A tyrosine on a helix of the methylated-DNA--protein-cysteine methyltransferase from the Terrabacteria group lay at the centre of the site addressed here by a nanobody. Structures and outcomes alike were computed rather than measured, with the effect of each mutation inferred from a predicted interface.

The target sequence was: MDNFFHRVYKIVAKIPKGKVATYGQIASILGHPKGARTVGWAMQSAPSHLNLPCHRVVNRLGEMAPEHIFGDKRYQQALLEIEGVTFKEDGCIDMKKHQWIMDDEEFL

The starting nanobody was: QLQLVESGGGLVQAGGSLRLSCTASGSTDNWGWFRQGPGKEREFVAYIIAGLGKTYYADSVKGRFTISRDNAKNTLYLQMNSLKSEDTAVYYCAAVIPGPILTEVWGKGTRVTVSS

In silico complex, binder last:
């Protein structure tokens, strides 16, 4: 089993309500800045019992995840709006407001 | 604990109409419809976010299906018009309860069969 997936899940679990993280952001934090696709695969494999906020993971443009997690990007958008996330006229998240700034406590 | 009960499913001819109902045991503002066709994954159909006055529809149903609610009866509706064989599925009502973690509540479903 790939410990990379487990580490992805630990980061995702920390994303606060009203904030989002990108696949690339998560990959870079884990020391694999080109690993965004592998983060996507980890999200597809996320065990349901972990209750992870997978809807808070988006691409670099602030666009919704592929439908494989939520069945439709409109539902992911609805979940984010329920949490107070705002969207620009082009349908992308206002990333200036909502992109999560991770702290480095895990490295200590 | 919130409970959701769907009703109104049945057999209908292609081109026909059907209205589904979902009755909630308490007040809920963020709820909608999903469906699962034979051998397929569950897919989004329509959703209401009442506090924002917003509704969402899957592309496959937009213009044919209308989601609405009656707050006095704690009931959500799905009016399905111009039904196609592709609309054959078990239809589920689901609600989202906001909180520190996201909580989803699901009904047991109601079957819709669209015949040619």
């Amino acid at each position: 089993m790939d410990n990379f997936f487990h580490r992805v899940y630990k980061i995702v679990a920390k994303i606060p309500k009203g904030k989002v993280a990108t696949y690339g952001q998560i990959a870079s934090i884990l020391g694999h800045p080109k690993g965004a696709r592998t983060v996507g695969w980890a999200m597809q494999s996320a065990p349901s019992h972990l209750n992870l906020p997978c809807h808070r993971v988006v691409n670099r443009l602030g666009e919704m995840a592929p439908e494989h997690i939520f069945g439709d990007k409109r539902y992911q958008q609805a979940l984010l709006e329920i949490e107070g996330v705002t969207f620009k006229e082009d349908g992308c998240i206002d990333m200036k407001k909502h992109q999560w700034i991770m702290d480095d406590e895990e490295f200590l | 604990q919130l409970q959701l009960v769907e009703s109104g499913g049945g057999l209908v001819q292609a081109g026909g109409s059907l209205r589904l109902s979902c009755t909630a045991s308490g007040s809920t503002d963020n709820w909608g419809w999903f469906r699962q066709g034979p051998g397929k994954e569950r897919e989004f159909v329509a959703y209401i976010i009442a506090g924002l006055g917003k509704t969402y529809y899957a592309d496959s149903v937009k213009g044919r299906f209308t989601i609405s609610r009656d707050n006095a009866k704690n009931t959500l509706y799905l009016q399905m018009n111009s039904l196609k064989s592709e609309d054959t599925a078990v239809y589920y009502c689901a609600a989202v309860i906001p909180g520190p973690i996201l909580t989803e509540v699901w009904g047991k479903g109601t079957r819709v069969t669209v015949s040619s």

Residues are numbered sequentially along each chain, not by an antibody scheme. That tyrosine, target Tyr75, initially lay against binder Phe34, Phe44 and Tyr47 and formed a hydrogen bond with binder Glu104. Nearby, target Ala78, Leu79 and Ile82 offered a nonpolar surface, flanked by Arg74 and Glu81, which formed salt bridges with binder Asp59 and Lys54, respectively. Each variant was made from the best design so far, termed the template.

The first variant placed glycine, glutamate and isoleucine at the positions of Ala50, Pro100 and Leu102, and was predicted to enhance binding greatly. Whereas proline had only grazed target Arg56, Glu100 made a backbone hydrogen bond to it and also bonded to the backbone of target Lys17. Binder Gly99 gained a backbone bond to Arg56 too. Ile102 retained leucine's contacts with target His55 and Leu79, and position 50 made no persistent contact. Better anchoring of the loop may have outweighed the loss of packing by binder Ile49 and Leu52 on target Ala78 and Glu81. This variant became the template.

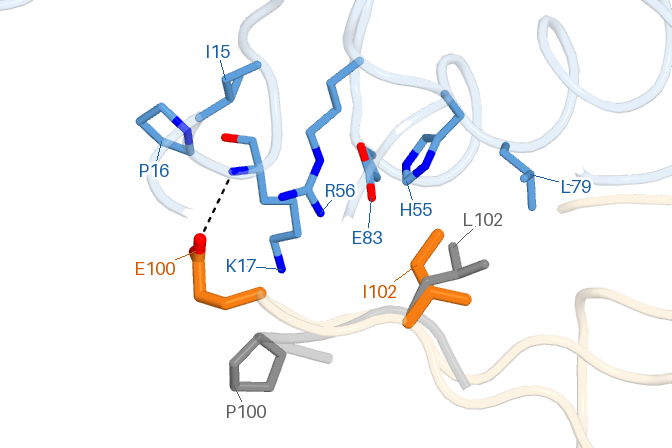
Isoleucine in place of Leu102 and glutamate in place of Pro100, with old side chains gray, new ones orange, and target residues, including Lys17, His55, Arg56 and Leu79, blue. In every panel, a dashed line is a polar contact in that particular model; the description keeps to bonds found in a majority of the models.

With arginine in place of Tyr47, lysine in place of Tyr56 and valine in place of Glu104, the binder was expected to fall far short of the template. No reliable pose emerged. The original residues had engaged target Phe70, Tyr75, Gln77, Ala78 and Glu81, so aromatic packing and hydrogen bonds were probably lost together.

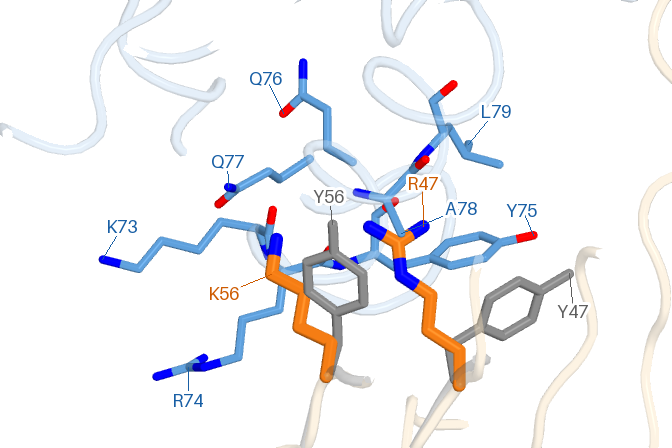
Arginine in place of Tyr47 and lysine in place of Tyr56, overlaid on the template's pose near target Arg74, Tyr75 and Ala78.

With alanine in place of Gly50, proline in place of Glu100 and isoleucine in place of Thr103, predicted affinity held steady, and the template was retained. Positions 50 and 103 had no lasting target contact before or after. The bond to target Lys17 disappeared, perhaps offset by new packing of binder Ile49, Leu52 and Ile102 against target Ala78, Glu81 and Glu83, respectively.

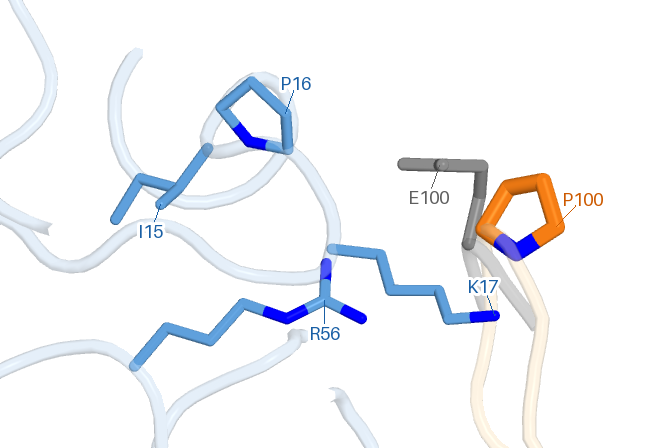
Proline in place of Glu100, beside target Lys17 and Arg56.

The variant with isoleucine in place of Thr28, alanine in place of Gly50 and proline in place of Glu100 was dropped, as its modelled binding was far weaker and its placement uncertain. The latter two mutations had just been tolerated, which cast suspicion on Ile28 or the absence of Ile103. Thr28 had made no regular contact, however, so the contacts left this unexplained.

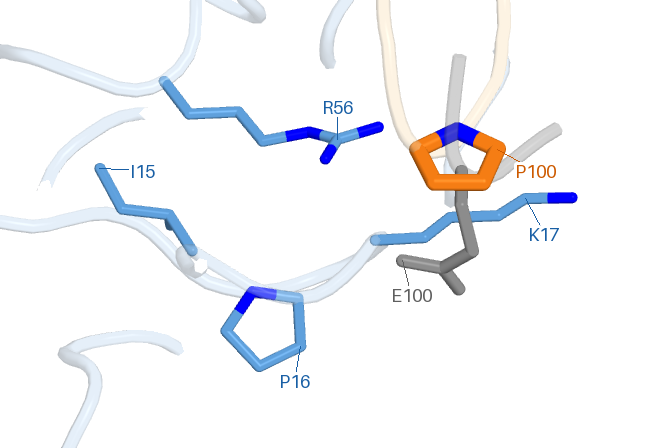
Proline in place of Glu100, with target Ile15, Pro16, Lys17 and Arg56.

Valine in place of Ile49 was modelled alone and appeared to impair binding. Isoleucine had rested against target Glu81 and Ile82, whereas valine met Ala78 and Ile82. Being one carbon smaller, it may have filled the space along the helix less well.

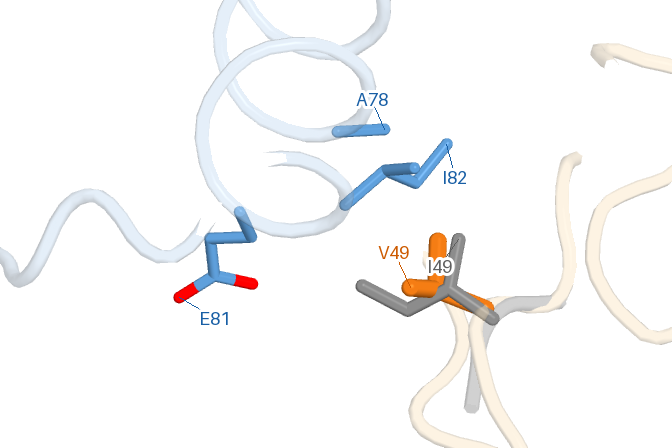
Valine in place of Ile49, beside target Ala78, Glu81 and Ile82.

When it carried proline in place of Lys54, the binder was predicted to underperform the template by a wide margin. Lysine had both packed against target Glu81 and paired with its charge. Proline cannot form that salt bridge and also restricts the backbone, and either effect could explain why no dependable complex was obtained.

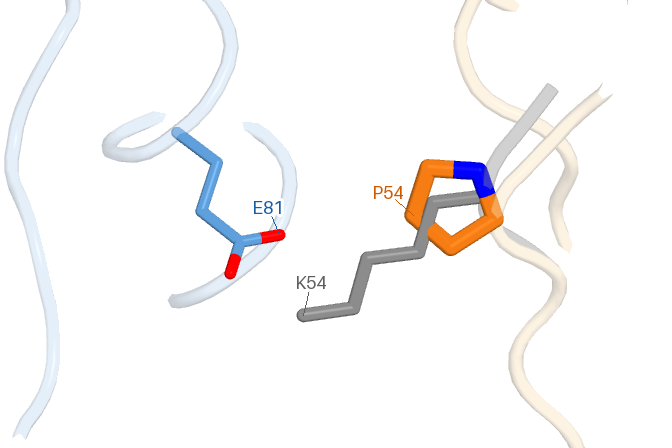
Proline in place of Lys54, beside target Glu81.

With valine in place of Tyr47, tryptophan in place of Gly99 and lysine in place of Ile102, computed affinity fell sharply. The replaced residues had contacted target Tyr75, Arg56, His55 and Leu79, and the new arrangement was unresolved. Bulk at a glycine and charge beside a leucine were plausible liabilities, though neither was isolated.

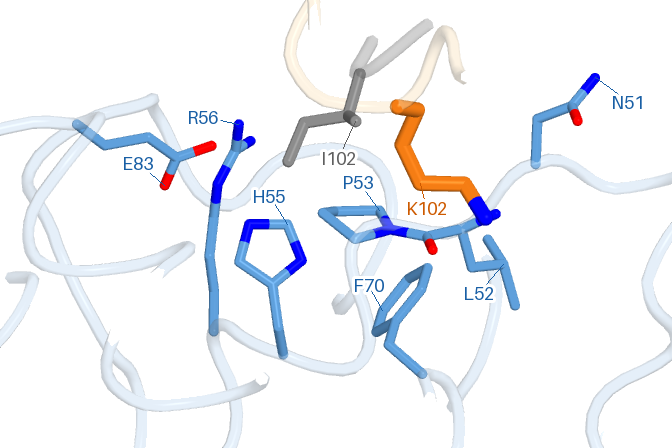
Lysine in place of Ile102, overlaid on the template's pose near target His55, Arg56 and Glu83.

The variant with valine in place of Ile49, isoleucine in place of Tyr56 and leucine in place of Glu104 was discarded for much poorer predicted binding. It could not be positioned reliably. Beyond the known cost of Val49, the nonpolar replacements could not supply the hydrogen bonds from Tyr56 to target Glu81 and from Glu104 to target Tyr75.

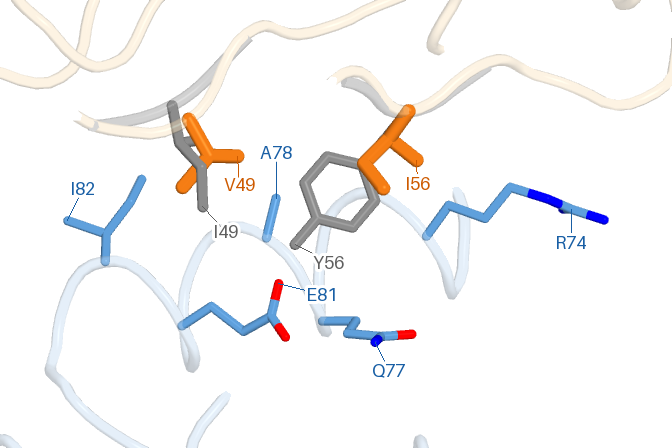
Isoleucine in place of Tyr56 and valine in place of Ile49, overlaid on the template's pose near target Gln77, Ala78, Glu81 and Ile82.

Tryptophan in place of Tyr47, arginine in place of Gly99 and lysine in place of Glu104 were modelled together and appeared to impair binding severely. Without a trustworthy pose, the causes were conjectural. A larger ring and a reversed charge may have disturbed the surroundings of target Tyr75, while Arg99 would have brought positive charge near target Arg56.

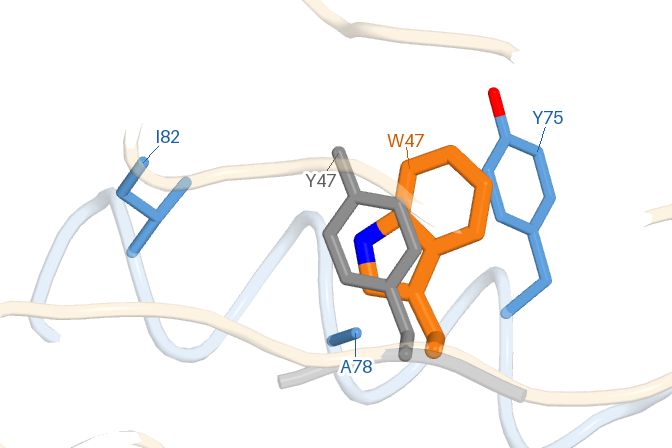
Tryptophan in place of Tyr47, beside target Tyr75, Ala78 and Ile82.

With proline in place of Glu100 as its only mutation, the binder was expected to bind less well than the template. Proline kept the backbone bond to target Arg56, and binder Ile102 gained contact with target Glu83, but the bond to target Lys17 was lost, as was that from binder Gly99 to Arg56. Glutamate therefore seemed to help secure the loop in this background.

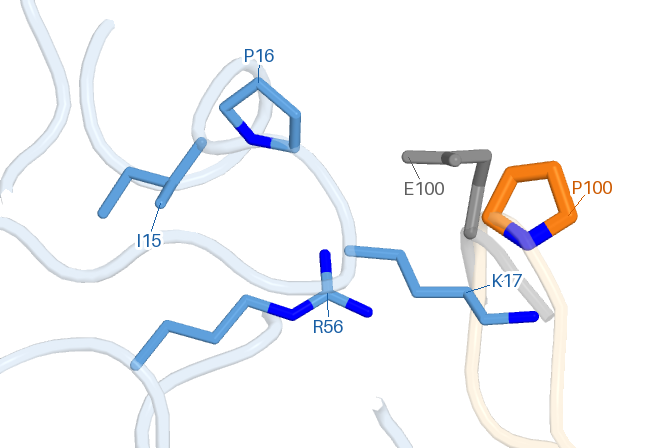
Proline in place of Glu100, near target Pro16, Lys17 and Arg56.

With glutamine in place of Asn30, isoleucine in place of Tyr56 and aspartate in place of Ile102, predicted affinity dropped steeply, and no binding geometry was well supported. Asn30 had touched target Ile82, and Tyr56 had lain along the same helix. Aspartate probably added a further penalty by putting charge where isoleucine had covered target His55 and Leu79.

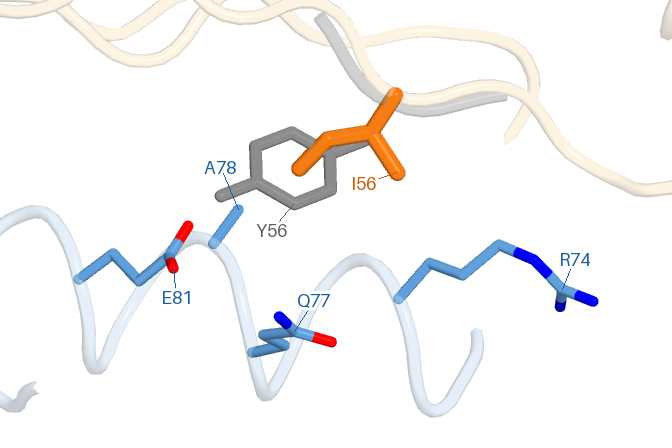
Isoleucine in place of Tyr56, overlaid on the template's pose near target Arg74, Gln77, Ala78 and Glu81.

The variant with asparagine in place of Ile49, tyrosine in place of Ile102 and methionine in place of Glu104 was set aside, its computed binding far weaker and its orientation doubtful. A polar amide beside target Ile82, a bulky ring by His55 and Leu79, and loss of the carboxylate that bonded to Tyr75 could each have contributed.

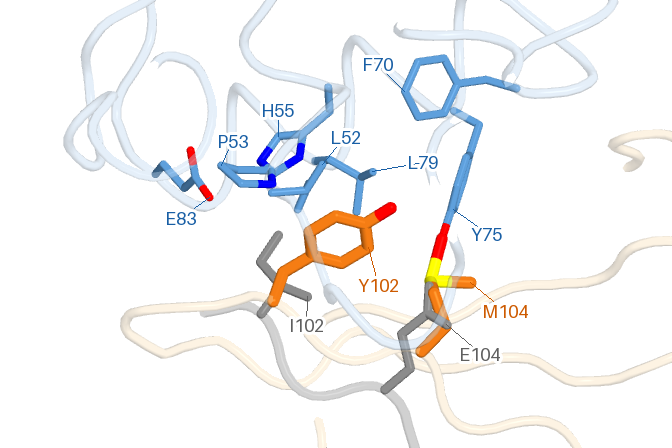
Tyrosine in place of Ile102 and methionine in place of Glu104, beside target His55, Phe70, Tyr75 and Leu79.

Threonine in place of Val96, proline in place of Glu100 and leucine in place of Ile102 appeared, when modelled, to leave binding about the same. Threonine, similar in shape to valine, preserved the packing on target Leu79 and Ile82. Leucine kept target His55 and Leu79 and added Glu83, while the Lys17 bond was lost. The contacts did not clearly show what offset that loss, and the template stood.

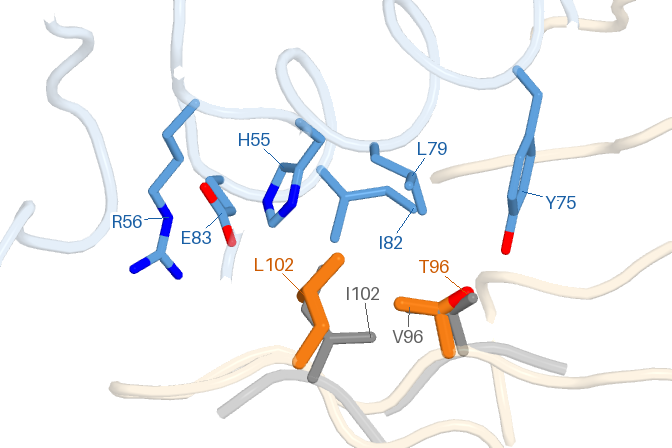
Leucine in place of Ile102 and threonine in place of Val96, beside target His55, Leu79, Ile82 and Glu83.

Given serine in place of Pro98, aspartate in place of Glu100 and proline in place of Glu104, the binder was predicted to trail the template badly. No credible pose was found. All three mutations fell in the loop that had reached target Lys17, Arg56, Tyr75 and Ile82, and shortening an acid while relocating a proline may have altered its reach and shape.

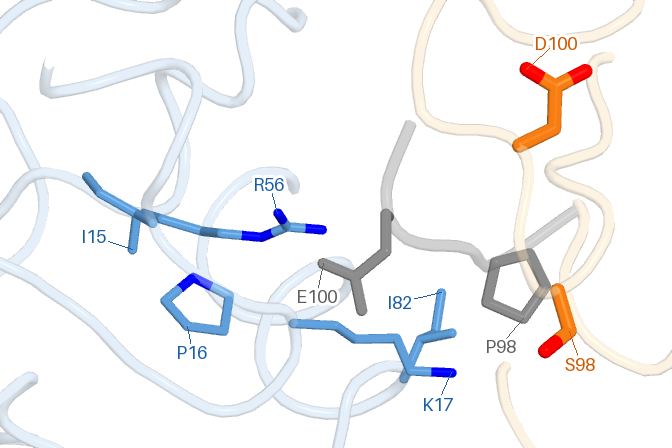
Aspartate in place of Glu100 and serine in place of Pro98, overlaid on the template's pose near target Lys17, Arg56 and Ile82.

With isoleucine in place of Tyr47, valine in place of Ile49 and proline in place of Glu100, predicted affinity rose. Ile47 still met target Tyr75, which binder Val96 now reached as well, and binder Ile102 gained target Glu83. Val49 kept only target Ile82, and Pro100 only Arg56. Since those two mutations had each been unfavorable alone, Ile47 was the likeliest source of the gain, perhaps through a closer fit around Tyr75, although it was never tested singly. This variant became the template.

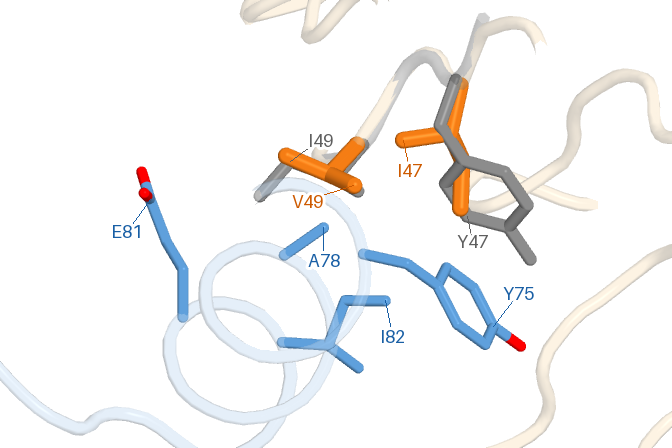
Valine in place of Ile49 and isoleucine in place of Tyr47, beside target Tyr75, Ala78, Glu81 and Ile82.

The variant with isoleucine in place of Val49 was kept as the new template, being predicted to bind better. The longer side chain touched target Ala78 as well as Ile82, and binder Tyr56 gained a hydrogen bond to target Gln77. Isoleucine was thus preferred to valine in two backgrounds, consistent with fuller packing against the helix.

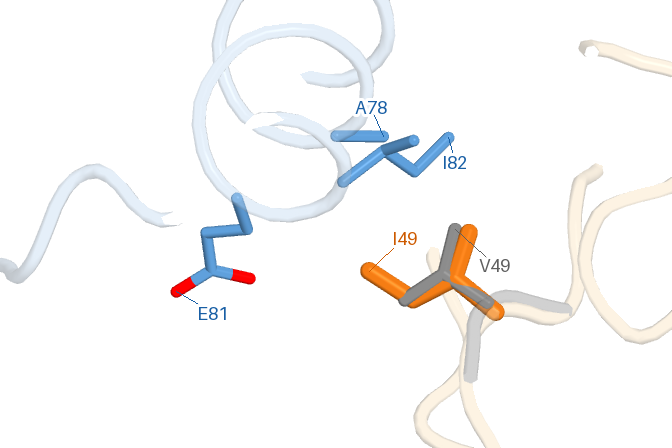
Isoleucine in place of Val49, beside target Ala78, Glu81 and Ile82.

Serine in place of Asn30, asparagine in place of Tyr56 and leucine in place of Val96 were modelled jointly and appeared to weaken binding greatly, leaving the complex ill defined. Asn30 and Val96 had shared target Ile82, with valine also meeting Tyr75 and Leu79. Leucine may have crowded that space, but its effect could not be separated from those of the smaller residues at 30 and 56.

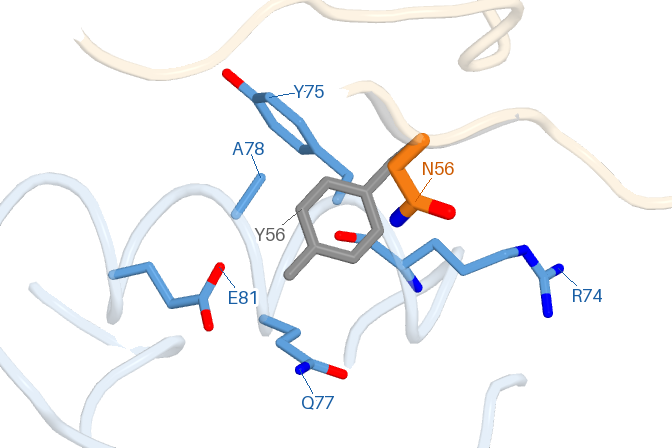
Asparagine in place of Tyr56, overlaid on the template's pose near target Arg74, Gln77, Ala78 and Glu81.

With leucine in place of Tyr56, the binder was expected to fall far below the template in affinity. Tyrosine had spanned target Arg74, Gln77 and Ala78 while hydrogen bonding to Gln77 and Glu81, and its replacement alone left no convincing pose. Hydrophobicity apparently could not substitute for a flat ring bearing a hydroxyl, in keeping with the earlier variants containing lysine, isoleucine or asparagine here.

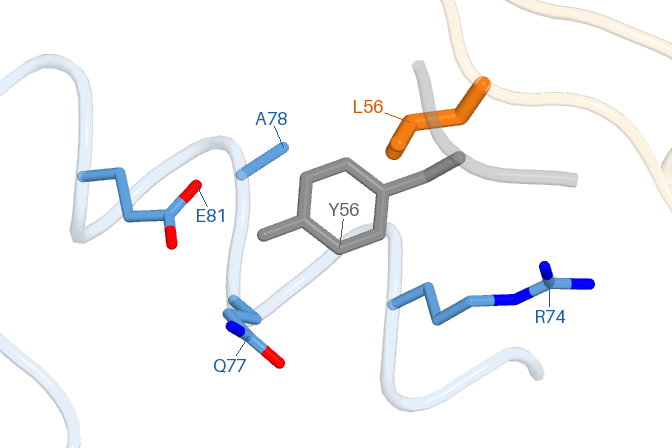
Leucine in place of Tyr56, beside target Arg74, Gln77, Ala78 and Glu81.

The best design overall carried isoleucine in place of Tyr47, glycine in place of Ala50 and isoleucine in place of Leu102, with positions 49 and 100 back at their original residues. Its interface was modelled with confidence, and its predicted binding far exceeded that of the starting nanobody.

Its sequence was: QLQLVESGGGLVQAGGSLRLSCTASGSTDNWGWFRQGPGKEREFVAIIIGGLGKTYYADSVKGRFTISRDNAKNTLYLQMNSLKSEDTAVYYCAAVIPGPIITEVWGKGTRVTVSS

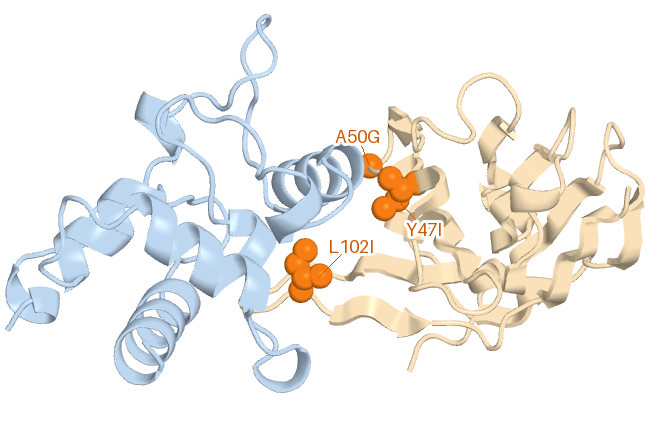
The whole final complex, with the target pale blue, the binder pale orange, and side chains that differ from the start shown as orange spheres.

Taken together, the predictions favored a binder that enclosed target Tyr75 with Phe34, Phe44, Ile47 and Val96 and offered it a hydrogen bond from Glu104. Branched nonpolar side chains suited the adjoining surface, with binder Ile49 on target Ala78 and Ile82, and isoleucine or leucine at 102 on target His55 and Leu79. Polar contacts bordered this core: binder Tyr56 bonded to target Gln77 and Glu81, binder Lys54 and Asp59 paired with target Glu81 and Arg74, and the backbone at binder position 100, whether glutamate or proline, met target Arg56.

The clearest changes to avoid were leucine at 56, proline at 54 and, less severely, valine at 49, while the cost of proline at 100 could be absorbed alongside other mutations. The predictions also disfavored replacing Glu104, enlarging Gly99 and putting charged or aromatic residues at 102, although that evidence came only from combined mutations.